The target is an SGNH/GDSL hydrolase family protein from Actinomycetes, and the sequence shown may be just one domain of it. Its binding site centers on an exposed strand, flanked by helices and loops that mix hydrophobic and polar side chains.

Target sequence: MIRRAHDHGLQALGATILPFEGDSLGFYTPEREAARQALNRWIRTSGAYDGVVDFDAAVRDPQHPGRLLAAYDSGDGLHPNDAGMAAMAQAFPLKLLRR

The starting design is a 93-residue minibinder: QSLAEKIFDEALEEAKKPLKRKKGESEKEYIERALKEAYKRIRKLRKKNPNLSPEEVAAFDPPGFELQFLLDGDGYLYPVPSPSPEIAKKIFQ

The two are predicted to dock like this:
Amino acid sequence: MIRRAHDHGLQALGATILPFEGDSLGFYTPEREAARQALNRWIRTSGAYDGVVDFDAAVRDPQHPGRLLAAYDSGDGLHPNDAGMAAMAQAFPLKLLRR
Amino acid sequence: QSLAEKIFDEALEEAKKPLKRKKGESEKEYIERALKEAYKRIRKLRKKNPNLSPEEVAAFDPPGFELQFLLDGDGYLYPVPSPSPEIAKKIFQ
Repeated sequence: MIRRAHDHGLQALGATILPFEGDSLGFYTPEREAARQALNRWIRTSGAYDGVVDFDAAVRDPQHPGRLLAAYDSGDGLHPNDAGMAAMAQAFPLKLLRR
Repeated sequence: QSLAEKIFDEALEEAKKPLKRKKGESEKEYIERALKEAYKRIRKLRKKNPNLSPEEVAAFDPPGFELQFLLDGDGYLYPVPSPSPEIAKKIFQ
């Protein structure tokens, strides 16, 4: 995926995966949460991407990090609402656009 | 070619054109619009593929998505839903 972006002369900006405990589709298990955290650690630290955006930290409930903050949840435990998308936009490092 | 790779290639083709900034649009407003466009494209892919299993949904819709933005040398964003079959397998298998 990153290689395909580079083949088209594009940079790949990696974003951390949002939490999904309580999701309406029933995706959540503790094992899948552990996998999400491990993948997010890799996204943040691996250097594989041309830049990193930490959307997980921007929209998670700090007292329940496996869940979206309620104010940012569209109602399905998966997709952010407009306030959540605004918070994600604020978390985007603007220097990535100026590279 | 896996289903997730096919979906990514289709999304990349659909996103060949960057999302252009609007006159007077701040960088924050532009990023927010790019986020909304990315989720819009995810919903479009779901509508196009209505009989997907939970594992197939996870390959191109949060929580199985690694949201990615592609960025060209002029600083324009390509709001591509970024399905990763490898990530989806690790989360949903």

All structures and binding effects described here are computed, and none has been measured. Each round makes its swaps on the best design so far and is compared with it. Swapped residues always belong to the binder, and the residues they touch belong to the target.

Round 1 tries E32A and Q68S. Glu32, in the binder's second helix, rests against Ala86, while Gln68, in its first strand, touches Met1. The design ranks about the same, so the starting design stays. Both smaller side chains only graze the target, suggesting that the original contacts contribute little.

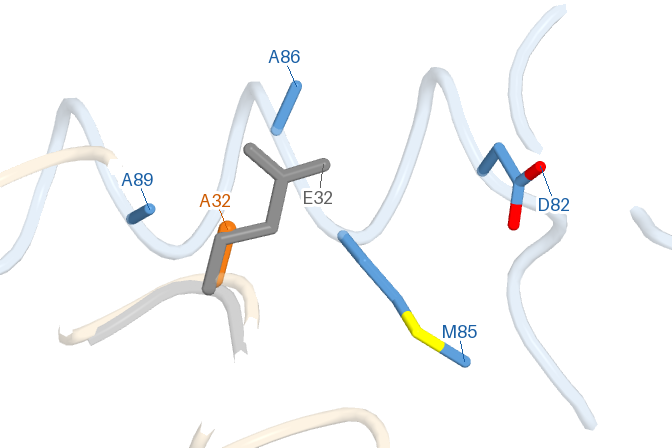
E32A near target Met85, Ala86 and Ala89, with the old side chain gray, the new one orange and target residues blue. Each close-up shows one of several predicted models, with close polar atoms joined by dashes; only those that persist from model to model count as bonds in the text.

Round 2 combines F69W and I87F. Phe69 pairs its backbone with Leu13 and sets its ring among Leu13, Phe55 and Phe92; Ile87, in a loop, touches Leu39. Predicted binding is essentially unchanged, and neither swap is kept. Trp69 retains all but the Phe92 contact, while Phe87 loses touch with the target. The hydrophobic patch apparently tolerates a larger ring.

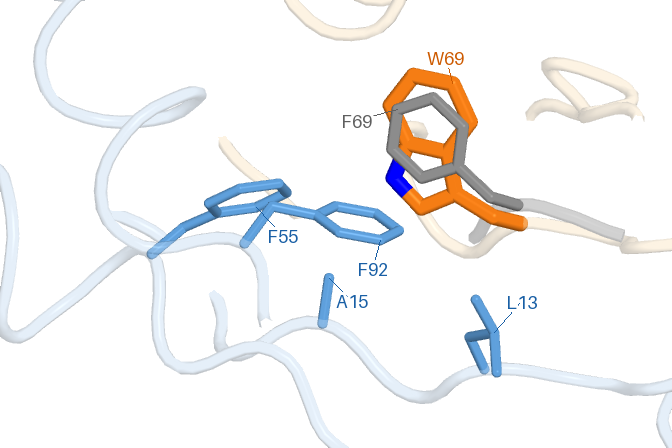
F69W with target Leu13, Phe55 and Phe92.

In round 3, E32V and K36N replace helix residues lying against Ala86 and Met85, respectively. The design scores level with the start and is set aside. Both new residues merely brush the target, again implying that these contacts matter little.

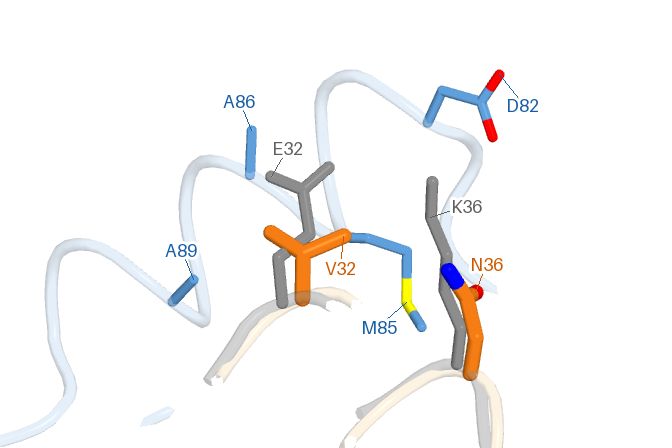
E32V and K36N near target Asp82, Met85 and Ala86.

Round 4 makes E66P and L71F in the first strand. Glu66 hydrogen-bonds to Tyr49, and Leu71 pairs with Gln11 and touches Leu13. The design ranks worse and is dropped. Phe71 preserves its contacts, but Pro66 loses Tyr49, and binder Leu67 loses its backbone bond to Ala15. Proline, rigid and lacking an amide hydrogen, may disrupt the strand pairing.

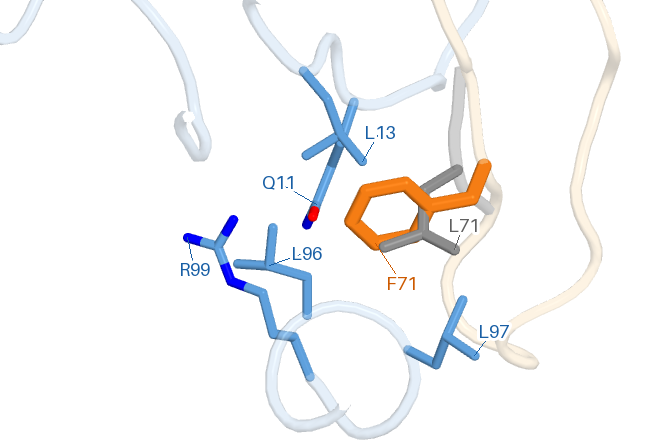
L71F beside target Gln11, Leu13 and Leu97.

Round 5 brings K28R, where the helix lysine leans on Gln90, and E66Q, where the glutamate bonds to Tyr49. The pair is predicted to strengthen binding and becomes the best design so far. Arg28 hydrogen-bonds to the Gln90 side chain and the backbone of Ala89 and Gln90. Gln66 keeps Tyr49, touches Ile17 and bonds to the Ala15 backbone. Both offer additional hydrogen-bond donors, so either could explain the gain.

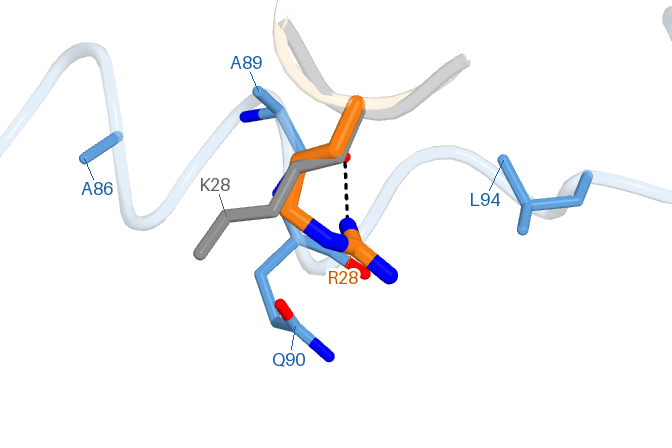
K28R near target Ala89, Gln90 and Leu94.

Round 6 tests K36I and D61E. In the current model, Lys36 touches Met85 and forms a salt bridge with Asp82, while the loop residue Asp61 lies against Phe27. This design ranks better, and both swaps carry forward. Ile36 keeps Met85 but gives up the salt bridge, and Glu61 still meets Phe27. These contacts do not explain the improvement.

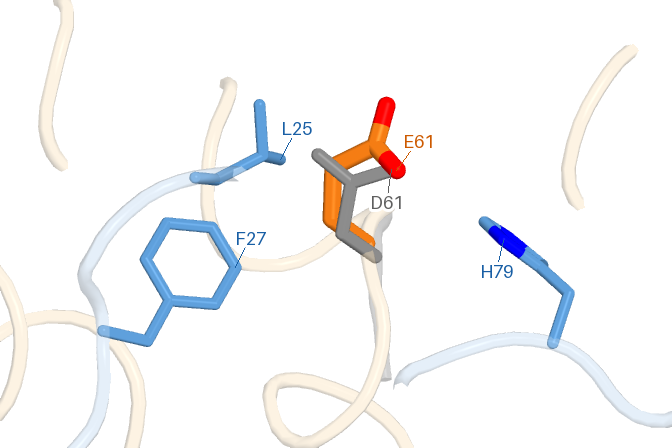
D61E with target Leu25, Phe27 and His79.

Round 7 applies R21F, F65L, L77K and K90Q. Leu77, in the second strand, rests on Leu97, while Arg21, Phe65 and Lys90 only skim Leu97, Ile17 and Ala35, respectively. The result scores far below the best design so far and is discarded. Phe21 and Leu65 make no lasting contact, though Lys77 adds Arg99 and Gln90 reaches Leu39. Lost packing by binder Leu70 and Leu71 may outweigh those additions.

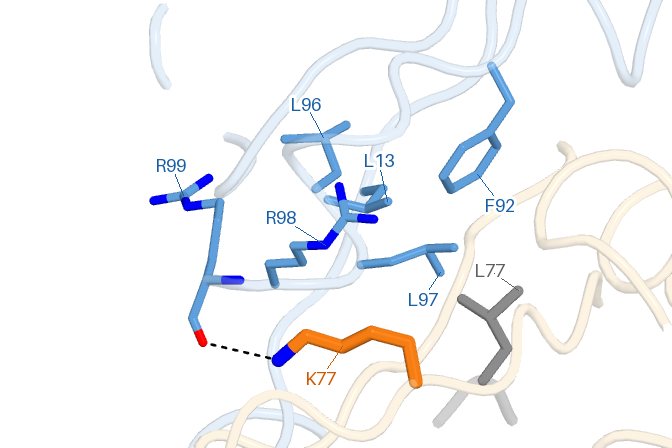
L77K near target Leu97, Arg98 and Arg99.

Round 8 introduces R28K, P63A, L67Y and L70Q. Arg28 bonds to the backbone around Gln90, and Pro63 nestles against Phe20 and Phe27. Leu67 pairs with Ala15 and touches Phe55, while Leu70 meets Met1, Leu10 and Ala12. The swaps are predicted to weaken binding greatly and are not kept. Lys28 loses the hydrogen bonds, Ala63 leaves the aromatic rings, Tyr67 loses its strand pairing, and polar Gln70 sits against Ala5 and Leu10. Any of these could be costly.

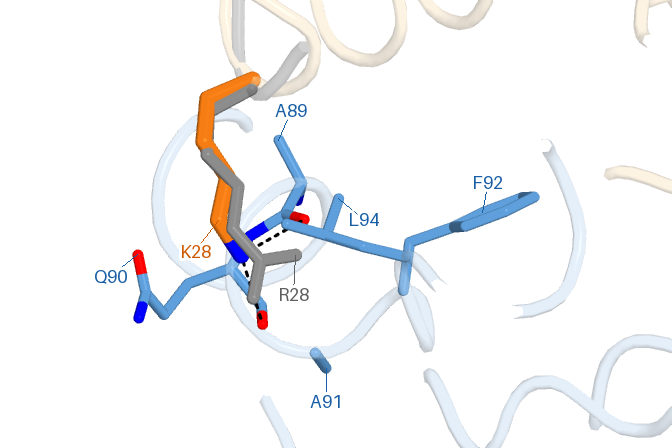
R28K near target Ala89, Gln90 and Phe92.

Round 9 pairs R28Y with F69W, replacing the backbone-bonding arginine and the ring against Leu13 and Phe55. The design ranks far worse and is dropped. Trp69 keeps its contacts and adds Phe92, whereas Tyr28 touches the target without hydrogen bonding. Since tryptophan was tolerated in round 2, losing arginine is the likelier cause.

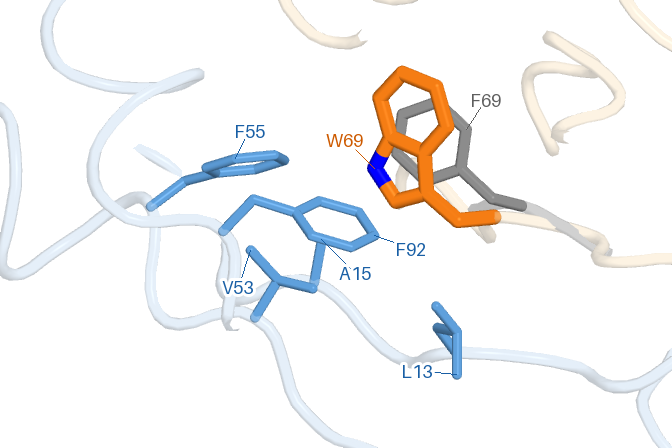
F69W among target Leu13, Val53, Phe55 and Phe92.

Round 10 changes the same arginine with R28E and adds I31V, where isoleucine touches Ala89, Phe92 and Leu97. This scores below the best design so far, which stands. Glu28 cannot donate hydrogen bonds to backbone carbonyls, and the shorter Val31 misses Leu97; both may contribute.

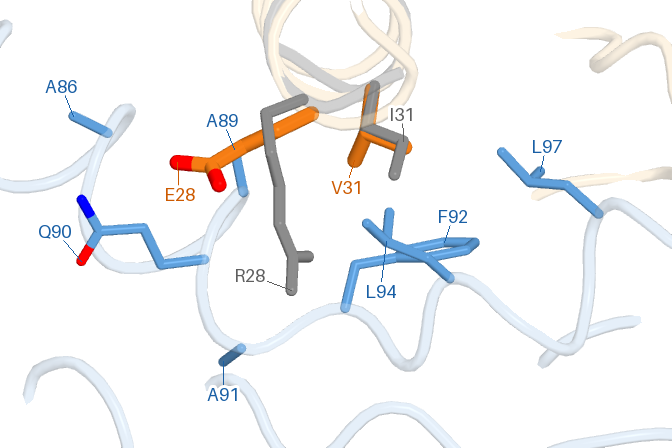
R28E and I31V near target Ala89, Gln90, Phe92 and Leu97.

Round 11 makes Y30R, E32D, L67V and L70F. Tyr30 brushes Leu97, Glu32 touches Ala86 and Ala89, Leu67 holds Ala15 and Phe55, and Leu70 meets Met1, Leu10 and Ala12. Predicted binding weakens sharply, so nothing carries forward. Arg30 and Asp32 make only glancing contact, and Phe70 trades Met1 for Ala5. Val67 loses both the backbone bond and firm contact with Phe55, a plausible source of the drop.

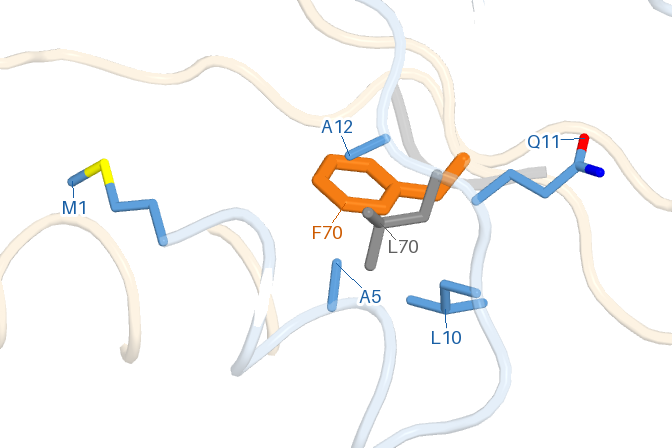
L70F with target Met1, Ala5, Leu10 and Ala12.

Round 12 tries P62F, F69Y, L71D and I91L. Pro62 touches Leu78 and His79, Phe69 and Leu71 pair with the target strand, and Ile91 grazes Arg32. The design ranks far worse and is set aside. The binder shifts position: Phe62 and Leu91 find hydrophobic partners, but Tyr69 and Asp71 lose their strand pairing and end up near Arg99. Placing a hydroxyl and a charge against a hydrophobic surface may be what displaces it.

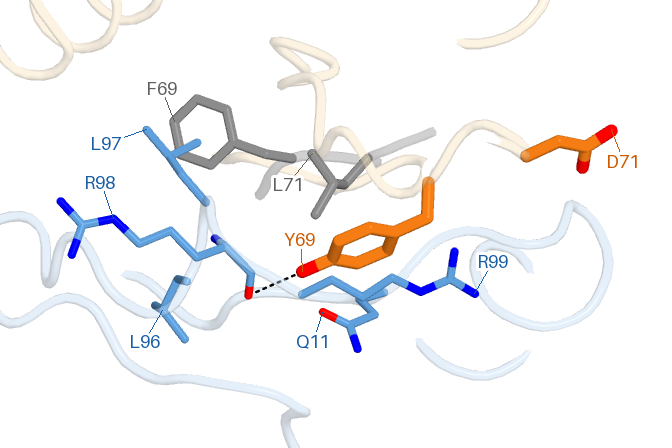
F69Y and L71D near target Gln11, Leu97 and Arg99, with the old binder laid onto the new pose.

Round 13 combines E27L, Q66T, L71V and I91L. Glu27 forms a salt bridge with Arg98, Gln66 bonds to Ala15 and Tyr49, Leu71 touches Gln11, Leu13 and Leu97, and Ile91 skims Arg32. The combination scores far below the best design so far and is discarded. Val71 keeps most contacts and Leu91 gains some, so the likelier costs are Leu27 losing the salt bridge and the short Thr66 losing its hydrogen bonds.

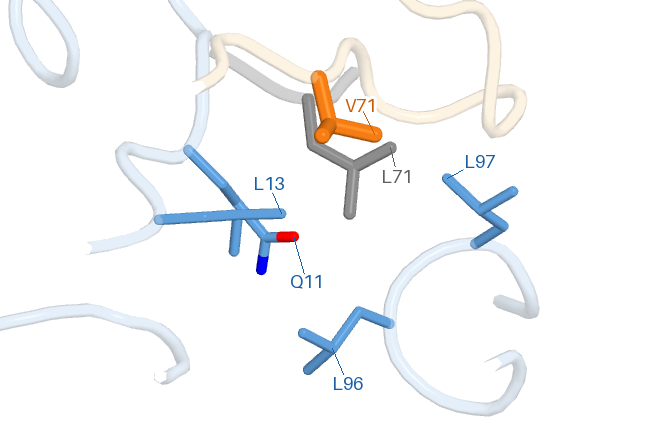
L71V beside target Gln11, Leu13 and Leu97.

Round 14 makes L12V and L67I. Leu12, in the first helix, just reaches Arg4, and Leu67 engages Ala15 and Phe55. These conservative swaps are predicted to weaken binding substantially and are dropped. Val12 loses its faint contact, while Ile67 loses both the backbone bond and Phe55. As with valine, branching next to the backbone may fit poorly at position 67.

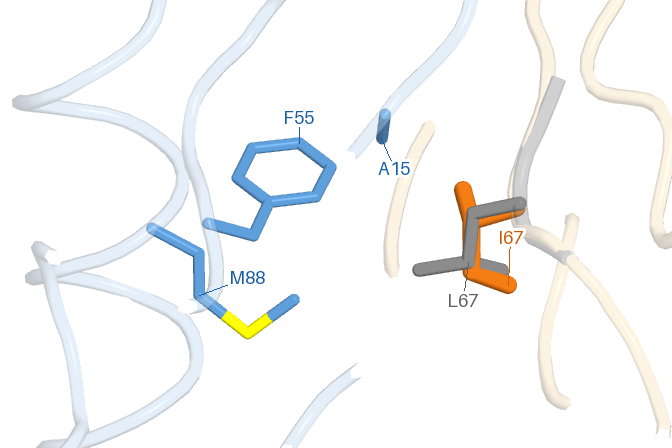
L67I with target Ala15, Phe55 and Met88.

Round 15 tests F8L, R21Q, E61D and G75A. Phe8 lies against Met1 and Arg4, Glu61 touches Phe27, and Arg21 and Gly75 brush Leu97. The design ranks far worse, leaving the best design so far unchanged. Leu8 keeps its partners, but the other new residues lose contact. Binder Gln66 also loses its Ala15 bond, and Leu67 leaves Phe55, so the harm may spread beyond the swapped positions.

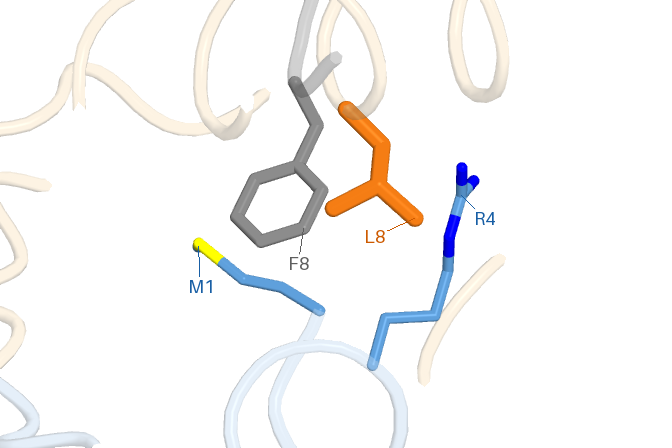
F8L against target Met1 and Arg4.

Round 16 applies I31K, Q68I, L71I and S82I. Ile31 touches Ala89, Phe92 and Leu97, and Gln68 meets Met1 and bonds to Tyr49. Leu71 pairs with Gln11, while Ser82 has no stable partner. The design scores above the best design so far and replaces it. Lys31 lies along Phe92 and bonds to the Pro93 backbone, Ile68 contacts Met1 and Tyr49, Ile71 keeps the pairing, and Ile82 stays clear of the target. Isoleucine's preference for strands may help, though no swap is isolated. The gain comes despite binder Arg28 losing its backbone bonds to Ala89 and Gln90.

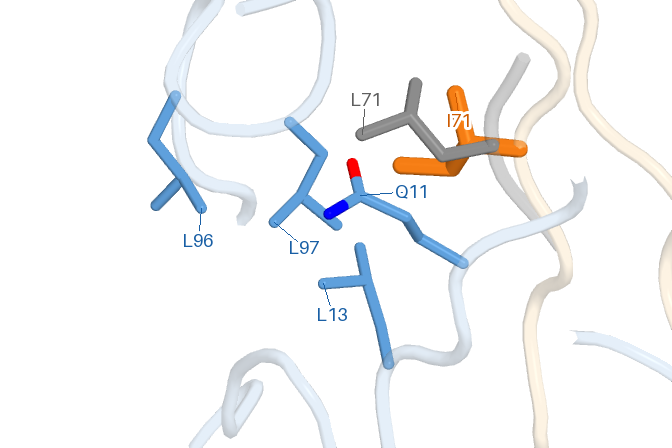
L71I with target Gln11, Leu13 and Leu97.

Round 17 pairs F69M with Y78F. Phe69 touches Phe55 and Phe92, and Tyr78, in the second strand, rests on Leu10. The design ranks far worse and is not kept. Met69 preserves the strand pairing but trades Phe55 for Leu13, while Phe78 loses Leu10. Either the ring at 69 or the hydroxyl at 78 may be important.

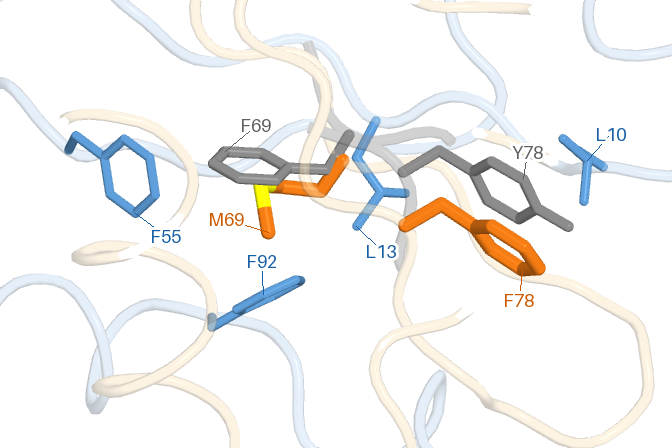
F69M and Y78F near target Leu10, Leu13, Phe55 and Phe92.

Round 18 makes L35I, Y39H, Q66E and I87L. Leu35 sits among Phe55, Met85 and Met88, and Tyr39 touches Met85. Gln66 bonds to Ala15 and Tyr49, while Ile87 now meets Phe27, Arg32 and Arg36. The swaps are predicted to weaken binding and are dropped. Ile35 keeps its partners and adds Phe92, but His39 and Leu87 lose contact, and Glu66 loses the Ala15 bond. Those losses probably outweigh the gain.

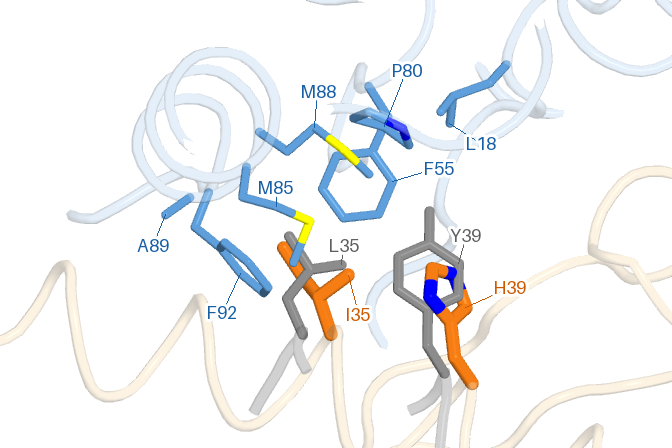
L35I and Y39H near target Phe55, Met85, Met88 and Phe92.

The best design overall comes from round 16 and carries K28R, I31K, K36I, D61E, E66Q, Q68I, L71I and S82I. It ranks far better than the start, and its interface is predicted with confidence.

Final sequence: QSLAEKIFDEALEEAKKPLKRKKGESEREYKERALIEAYKRIRKLRKKNPNLSPEEVAAFEPPGFQLIFLIDGDGYLYPVPIPSPEIAKKIFQ

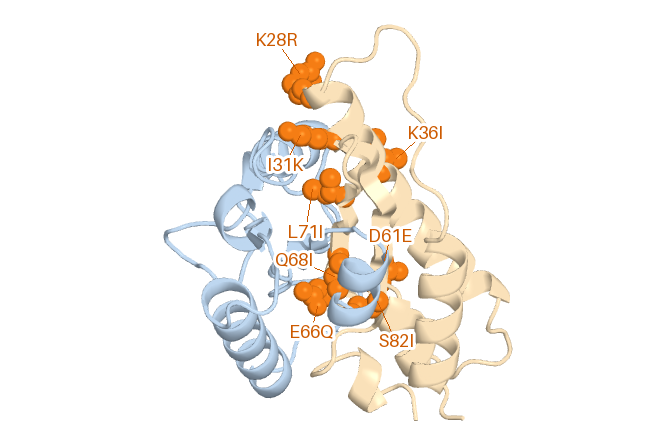
The final complex, with the target pale blue, the binder pale orange and side chains that differ from the start as orange spheres.

Against this target, the predictions favor a binder strand paired with target Gln11, Leu13 and Ala15. Along that strand, they favor glutamine at 66 to bond with target Ala15 and Tyr49, leucine at 67 and a nonpolar ring at 69 against target Phe55, and aliphatic side chains at 68, 70 and 71. Around it, binder Leu35 and Tyr39 cover target Met85, while binder Glu61, Pro62 and Pro63 meet the loops bearing target Phe27 and His79. Arginine at 28 and lysine at 31 arrive in improved designs and can donate hydrogen bonds to the target backbone, although Arg28 has no firm contact in the final model.

The predictions disfavor proline at 66, each replacement tried at 67, charge at 71 and tyrosine or glutamate at 28. Because swaps always came in groups, these preferences are inferences, but they suggest preserving the strand pairing and its hydrophobic packing before seeking new contacts at the edges.